The target was the ribosome assembly RNA-binding protein YhbY, from Pseudomonadota.

Target sequence: MAARKPLTSEDKKRLRGIGHDLKPIVTIGGNGVTEGVLAELDRALTDHELIKLKIAAGERDDRQPVIDYVTAETRCELVASIGKIALLYRRNPKADPKKSNVR

Starting nanobody, numbered sequentially along the chain: QLQLVESGGGLVQAGGSMRLSCAASGTLVIYGMGWHRQAPGKQRELVARITRRVIDYDDSVKGRFTISRDNTKNTVYLQMNSLKVEDTAVYYCAAIAGTSRYSDGLKAYWGQGTQVTVSS

This is the structural model for those sequences.
Amino acid sequence: MAARKPLTSEDKKRLRGIGHDLKPIVTIGGNGVTEGVLAELDRALTDHELIKLKIAAGERDDRQPVIDYVTAETRCELVASIGKIALLYRRNPKADPKKSNVR
Amino acid sequence: QLQLVESGGGLVQAGGSMRLSCAASGTLVIYGMGWHRQAPGKQRELVARITRRVIDYDDSVKGRFTISRDNTKNTVYLQMNSLKVEDTAVYYCAAIAGTSRYSDGLKAYWGQGTQVTVSS
Repeated sequence: MAARKPLTSEDKKRLRGIGHDLKPIVTIGGNGVTEGVLAELDRALTDHELIKLKIAAGERDDRQPVIDYVTAETRCELVASIGKIALLYRRNPKADPKKSNVR
Repeated sequence: QLQLVESGGGLVQAGGSMRLSCAASGTLVIYGMGWHRQAPGKQRELVARITRRVIDYDDSVKGRFTISRDNTKNTVYLQMNSLKVEDTAVYYCAAIAGTSRYSDGLKAYWGQGTQVTVSS
């Protein structure tokens, strides 16, 4: 049983709009998903709440399992994916409004 | 490397149950596993995932499907109950795996799939 707190379609539409002009700030390259990448994702989500992840290496079919794994490990939500880019969201009620992309 | 072999698929009547297995063999350490499915003409979609932190399901299968893992056999299972015709698809096992050294990073691996057909 699982659950959780899914974003509504309207939430995702709003977040996609905000995300349109963001640049990727975390990249998964040829070394794959490392502890460093996960720590970087966690920090970025904590600070900015909405970020783009670039999955720069691997085959197209490999991107979805990678996204599934990193969203599970960082407890964030996938808002949209296009090509090598995944738009990820994790709410932080204590986020600094100057750092957050959604405040 | 890592090989994933799905089994347990077949034909079942709506309302019935089926259990899929995905056996992993090879030298890599598995950090997460999941089941995906692909119906004809559609893109492959996540059904269920299991990591050391999370067990999670697509909304369409919650309450009906259960993913579990037997680490002693390096095997993941998908118990599918109350099956519907719309559950008909090829079911693929996927894993995120790598060496025990995190610096080498993790990669995705796929099985070849097993057909599940739910008849009315």

All structures and outcomes here were computed, and none was measured experimentally.

## Round 1: Y102H and S103Y

In the binder's CDR3, Tyr102 had no steady contact and Ser103 grazed target Thr34. Together, Y102H and S103Y left the modelled binder about as sticky as before. His102 only brushed target Glu35 and Tyr69, and Tyr103 still grazed Thr34, apparently adding little. The starting design remained the incumbent.

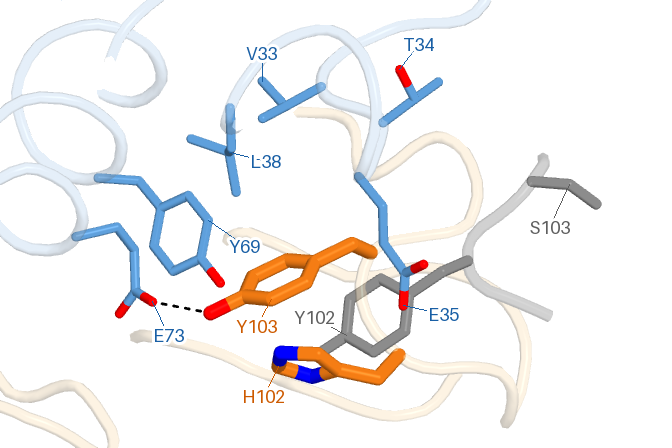
Y102H and S103Y near target Thr34, Glu35 and Tyr69, with old side chains gray, new ones orange and target residues blue. Only one of the repeated predictions is pictured each time, with dashes for its possible hydrogen bonds; the text goes by what most predictions agree on, which may be fewer bonds.

## Round 2: Y102F and L106F

Y102F was paired with L106F in CDR3, where Leu106 lay against target Tyr69 and shared a backbone hydrogen bond with target Val33. The predicted effect was weaker binding. The variant could not be placed reliably, so contacts did not explain the loss.

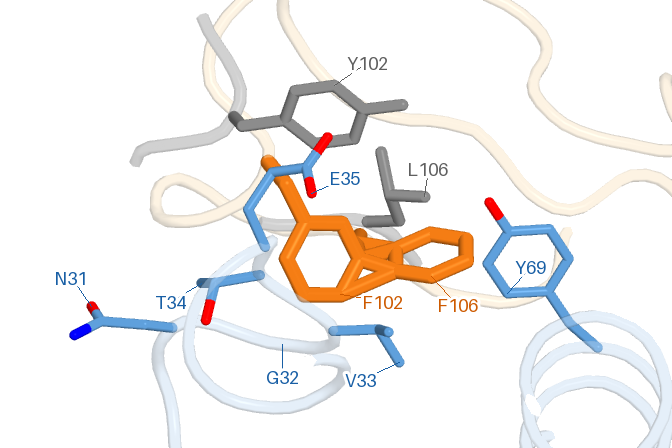
Y102F and L106F, overlaid on the earlier pose near target Val33, Glu35 and Tyr69.

## Round 3: A94I and L106T

These CDR3 substitutions replaced Ala94, which rested on target Pro65, and Leu106, the partner of target Val33 and Tyr69. As a result, computed affinity decreased, and the pose became uncertain. Isoleucine may have crowded Pro65, or the shorter, polar threonine may have covered Tyr69 poorly.

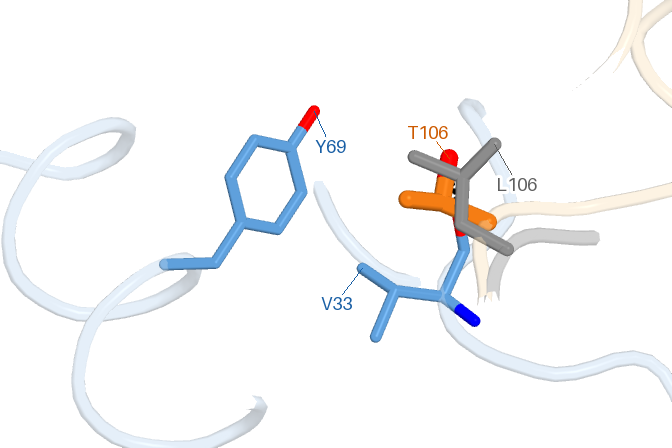
L106T beside target Val33 and Tyr69.

## Round 4: V29P

Binder Val29, in CDR1, made no lasting target contact. Taken on its own, V29P appeared to disfavor binding in the prediction. No dependable pose emerged. Proline restricts the backbone and might have distorted the loop.

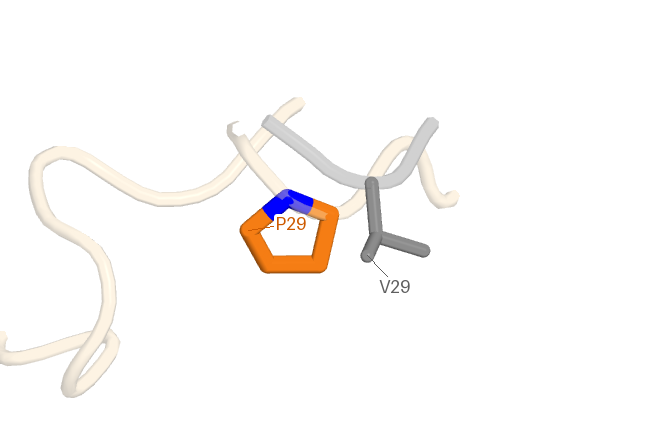
V29P overlaid on the earlier pose, with no target residue close enough to draw.

## Round 5: I30V and Y31K

In CDR1, Ile30 had no steady partner, while Tyr31 leaned on target Tyr69. With I30V and Y31K, predicted binding improved, and this variant became the incumbent. Lys31 also lay against Tyr69 and Val30 remained unengaged, so the contacts left the gain unexplained.

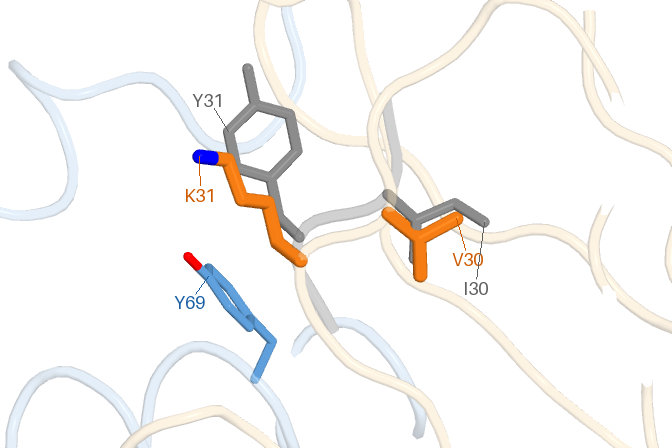
I30V and Y31K with target Tyr69.

## Round 6: T51V and G105T

Thr51 in CDR2 touched target Tyr69, and Gly105 in CDR3 formed a backbone hydrogen bond with target Asn31. T51V and G105T rendered the modelled binder far less sticky, with no trustworthy pose. Glycine permits backbone shapes that threonine resists, a possible cause, although losing the Thr51 hydroxyl could also have mattered.

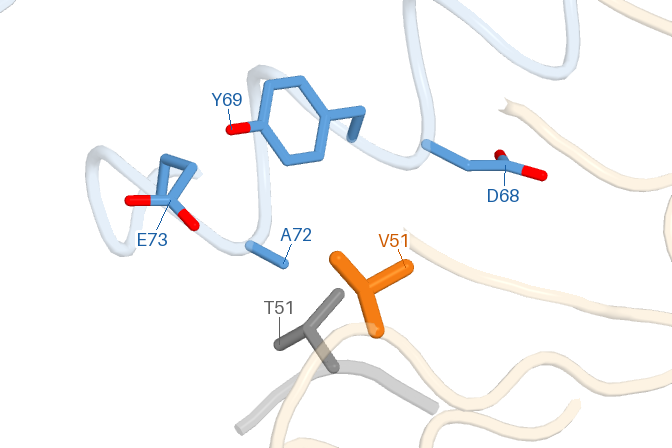
T51V near target Asp68, Tyr69, Ala72 and Glu73.

## Round 7: V54D

Val54 in CDR2 sat against Ala72 on a target helix. The predicted effect of V54D was much weaker binding. The complex could not be modelled confidently, but a carboxylate would plausibly pay for shedding water against alanine's methyl group and be repelled by this acidic helix.

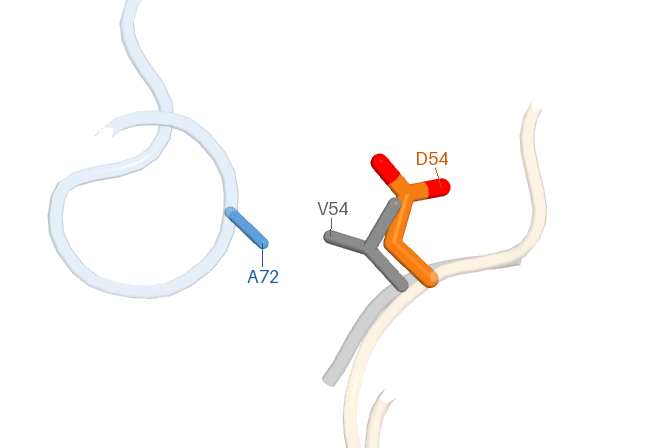
V54D beside target Ala72.

## Round 8: T51S and I55T

In CDR2, Thr51 contacted target Tyr69, whereas Ile55 had no consistent partner. As a result of T51S and I55T, computed affinity increased, and both were carried forward.

Ser51 just reached target Ala72, and Thr55 made no steady contact. Binder His36 traded a hydrogen bond to target Asp68 for packing against Pro65, and binder Arg49 lost its packing against target Ala72. The smaller serine may have let the interface resettle, but neither substitution was tested alone.

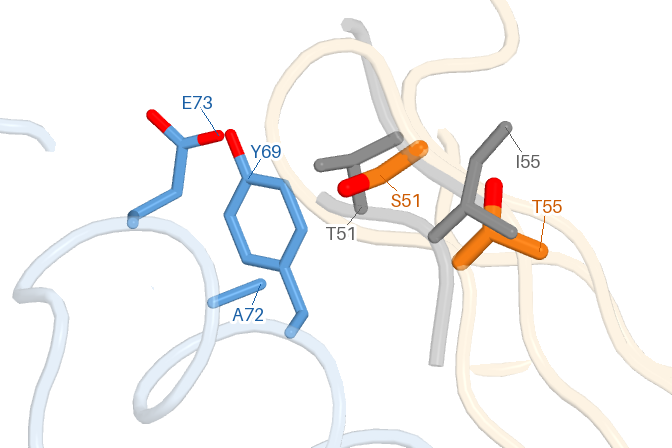
T51S and I55T with target Tyr69, Ala72 and Glu73.

## Round 9: R53N and G105S

Arg53 in CDR2 lay against target Ala72 and Glu73, forming a salt bridge with the latter despite nearby target Arg75. Binder Gly105 bonded to the backbone of target Asn31. Taken together, R53N and G105S were predicted to disfavor binding strongly.

Asn53 held no contact, and Ser105 merely skimmed target Gly30, Asn31 and Gly32. Binder Lys107 lost its hydrogen bond to Gly30, though binder Leu106 gained packing against target Val33. Losing polar contacts in both loops probably outweighed that gain.

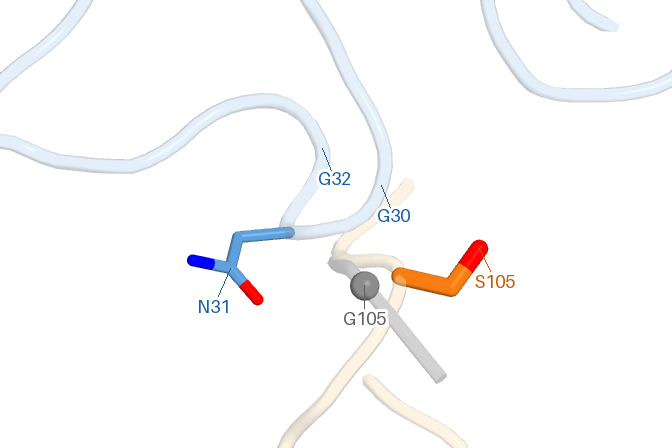
G105S near target Gly30, Asn31 and Gly32, with the old binder overlaid on the new pose.

## Round 10: I96W and G105A

Ile96 in CDR3 nestled among target Pro65, Val66 and Tyr69, while binder Gly105 paired with target Asn31. With I96W and G105A, predicted binding deteriorated sharply relative to the incumbent. No reliable pose remained. Tryptophan may have overfilled the hydrophobic patch, or even a methyl group at position 105 may have disturbed the backbone pairing.

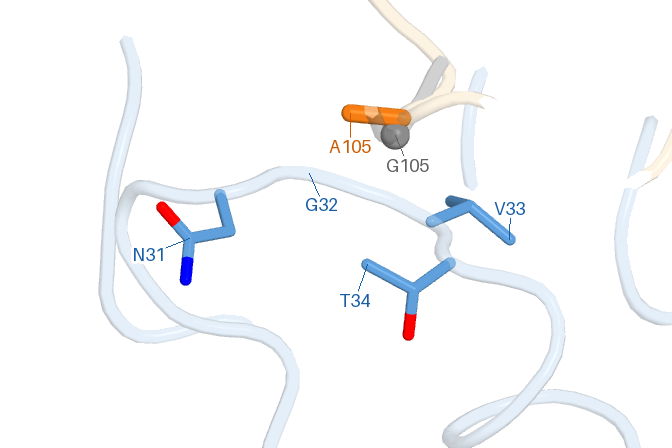
G105A overlaid on the earlier pose near target Asn31, Gly32 and Val33.

## Round 11: R101P and Y102W

In CDR3, Arg101 lacked a steady partner, while Tyr102 by now rested on target Glu35. R101P and Y102W made the modelled binder much less sticky. Pro101 stayed unengaged, Trp102 scarcely reached Glu35, and binder Gly105 switched its backbone bond from target Asn31 to Val33. Either substitution could have shifted the loop.

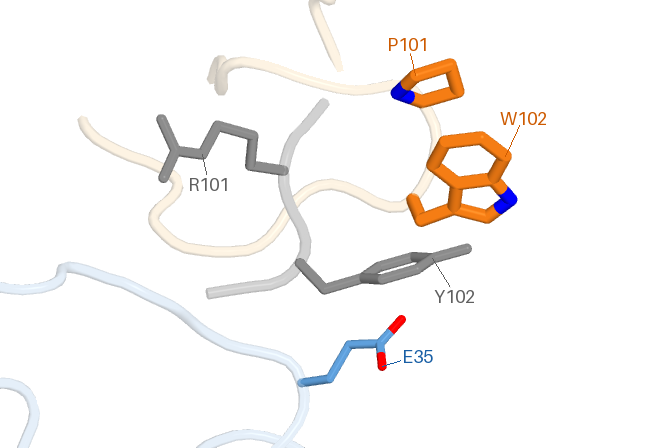
R101P and Y102W near target Glu35, with the old binder overlaid on the new pose.

## Round 12: I96R and G105S

These substitutions again replaced binder Ile96, on target Pro65, Val66 and Tyr69, and binder Gly105, bonded to target Asn31. The computed effect was far weaker binding, without a credible pose. Burying arginine's charge could have been costly, but every variant that replaced Gly105 had fared badly, so serine was also suspect.

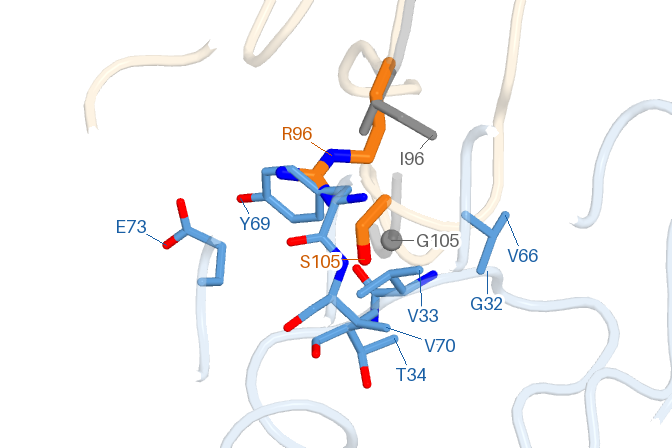
I96R and G105S overlaid on the earlier pose near target Gly32, Val33, Val66 and Tyr69.

## Round 13: R53W and A108M

Binder Arg53 supplied the salt bridge to target Glu73, and Ala108 in CDR3 fitted against target Asp62 and Pro65. As a result of R53W and A108M, predicted affinity fell steeply. The binder's placement was uncertain. Tryptophan cannot form a salt bridge, and methionine may have been too long for alanine's space.

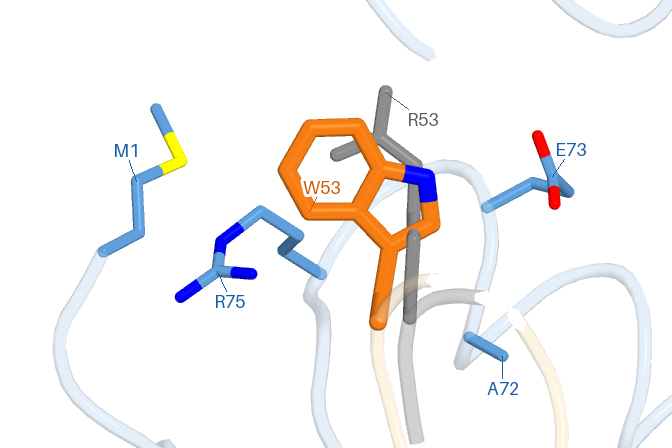
R53W near target Ala72, Glu73 and Arg75.

## Round 14: G32Y

Binder Gly32, in CDR1, had no stable target contact. Taken on its own, G32Y was predicted to favor binding strongly, and it joined the incumbent.

Tyr32 settled against target Asp68 and Tyr69, its ring probably filling space that glycine had left empty. Binder Arg49 shifted its packing from target Asp68 to Ala72, and framework Trp110 gained a hydrogen bond to the backbone of target Asp61. Binder Lys31 and His36 gave up packing against target Tyr69 and Pro65, respectively.

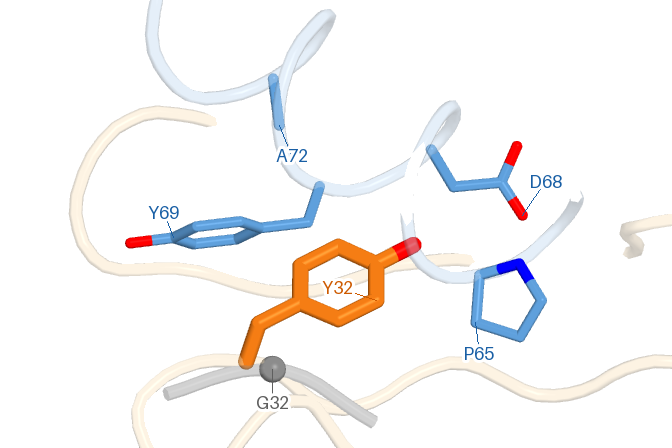
G32Y among target Pro65, Asp68, Tyr69 and Ala72.

## Round 15: K31E

Lys31 in CDR1 now only grazed target Tyr69. With K31E, predicted binding persisted essentially unchanged, and the incumbent stayed. Glu31 touched Tyr69 just as lightly, suggesting that charge mattered little here. Binder Arg101 gained a salt bridge and a backbone hydrogen bond with target Glu35, without evident benefit.

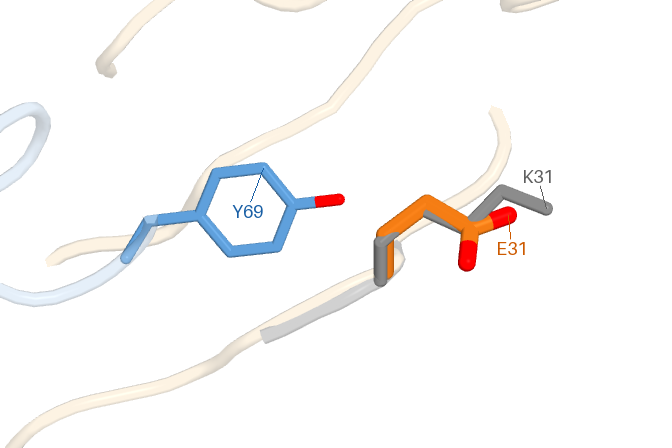
K31E beside target Tyr69.

## Round 16: L106Y

Leu106 in CDR3 still bonded to the backbone of target Val33 and leaned on target Tyr69. L106Y left the modelled binder about equally sticky and was not kept. Tyr106 retained the backbone bond but lost the Tyr69 packing. New packing by binder Lys31 against Tyr69, and by binder Lys107 against target Asn31 and Gly32, may have compensated.

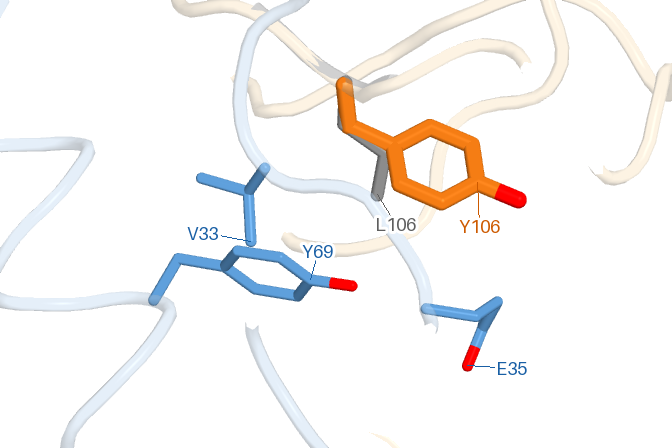
L106Y near target Val33, Glu35 and Tyr69.

## The final design

The best design carried I30V, Y31K, G32Y, T51S and I55T. It had a confidently modelled interface and was predicted to bind far better than the start.

Final sequence: QLQLVESGGGLVQAGGSMRLSCAASGTLVVKYMGWHRQAPGKQRELVARISRRVTDYDDSVKGRFTISRDNTKNTVYLQMNSLKVEDTAVYYCAAIAGTSRYSDGLKAYWGQGTQVTVSS

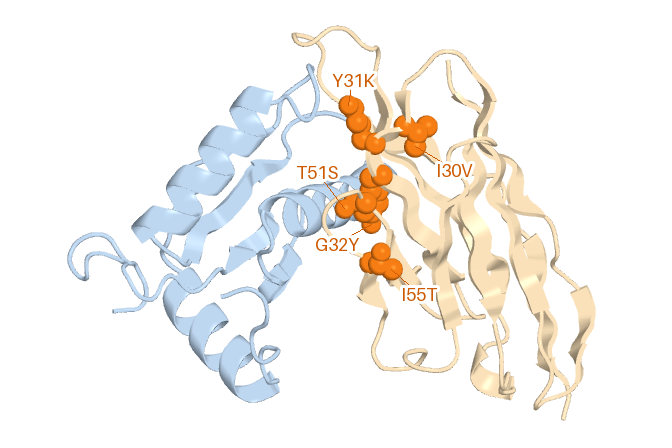
The final complex, with the target pale blue, the binder pale orange and side chains that differ from the start as orange spheres.

The predictions favored close coverage of the target's helical surface from Asp61 to Glu73. The clearest gain came from tyrosine at binder position 32, against target Asp68 and Tyr69. Around target Pro65, the preferred binder kept small Ala94 and Ala108, aliphatic Ile96 and aromatic Trp110. Further along, binder Arg49 hydrogen-bonded to target Asp68 and Thr71, nonpolar Val54 covered target Ala72, and positive Arg53 paired with target Glu73.

The target loop from Gly30 to Val33 was held through its backbone by binder Gly105, Leu106 and Lys107. The predictions favored keeping glycine at 105, although it was never changed alone, while 106 accepted leucine or tyrosine.

In the binder, they argued directly against aspartate at 54 and proline at 29. From paired substitutions only, they also cautioned against enlarging Ala94 or Ala108, putting bulk or charge at 96, removing Arg53, and combining Pro101 with Trp102.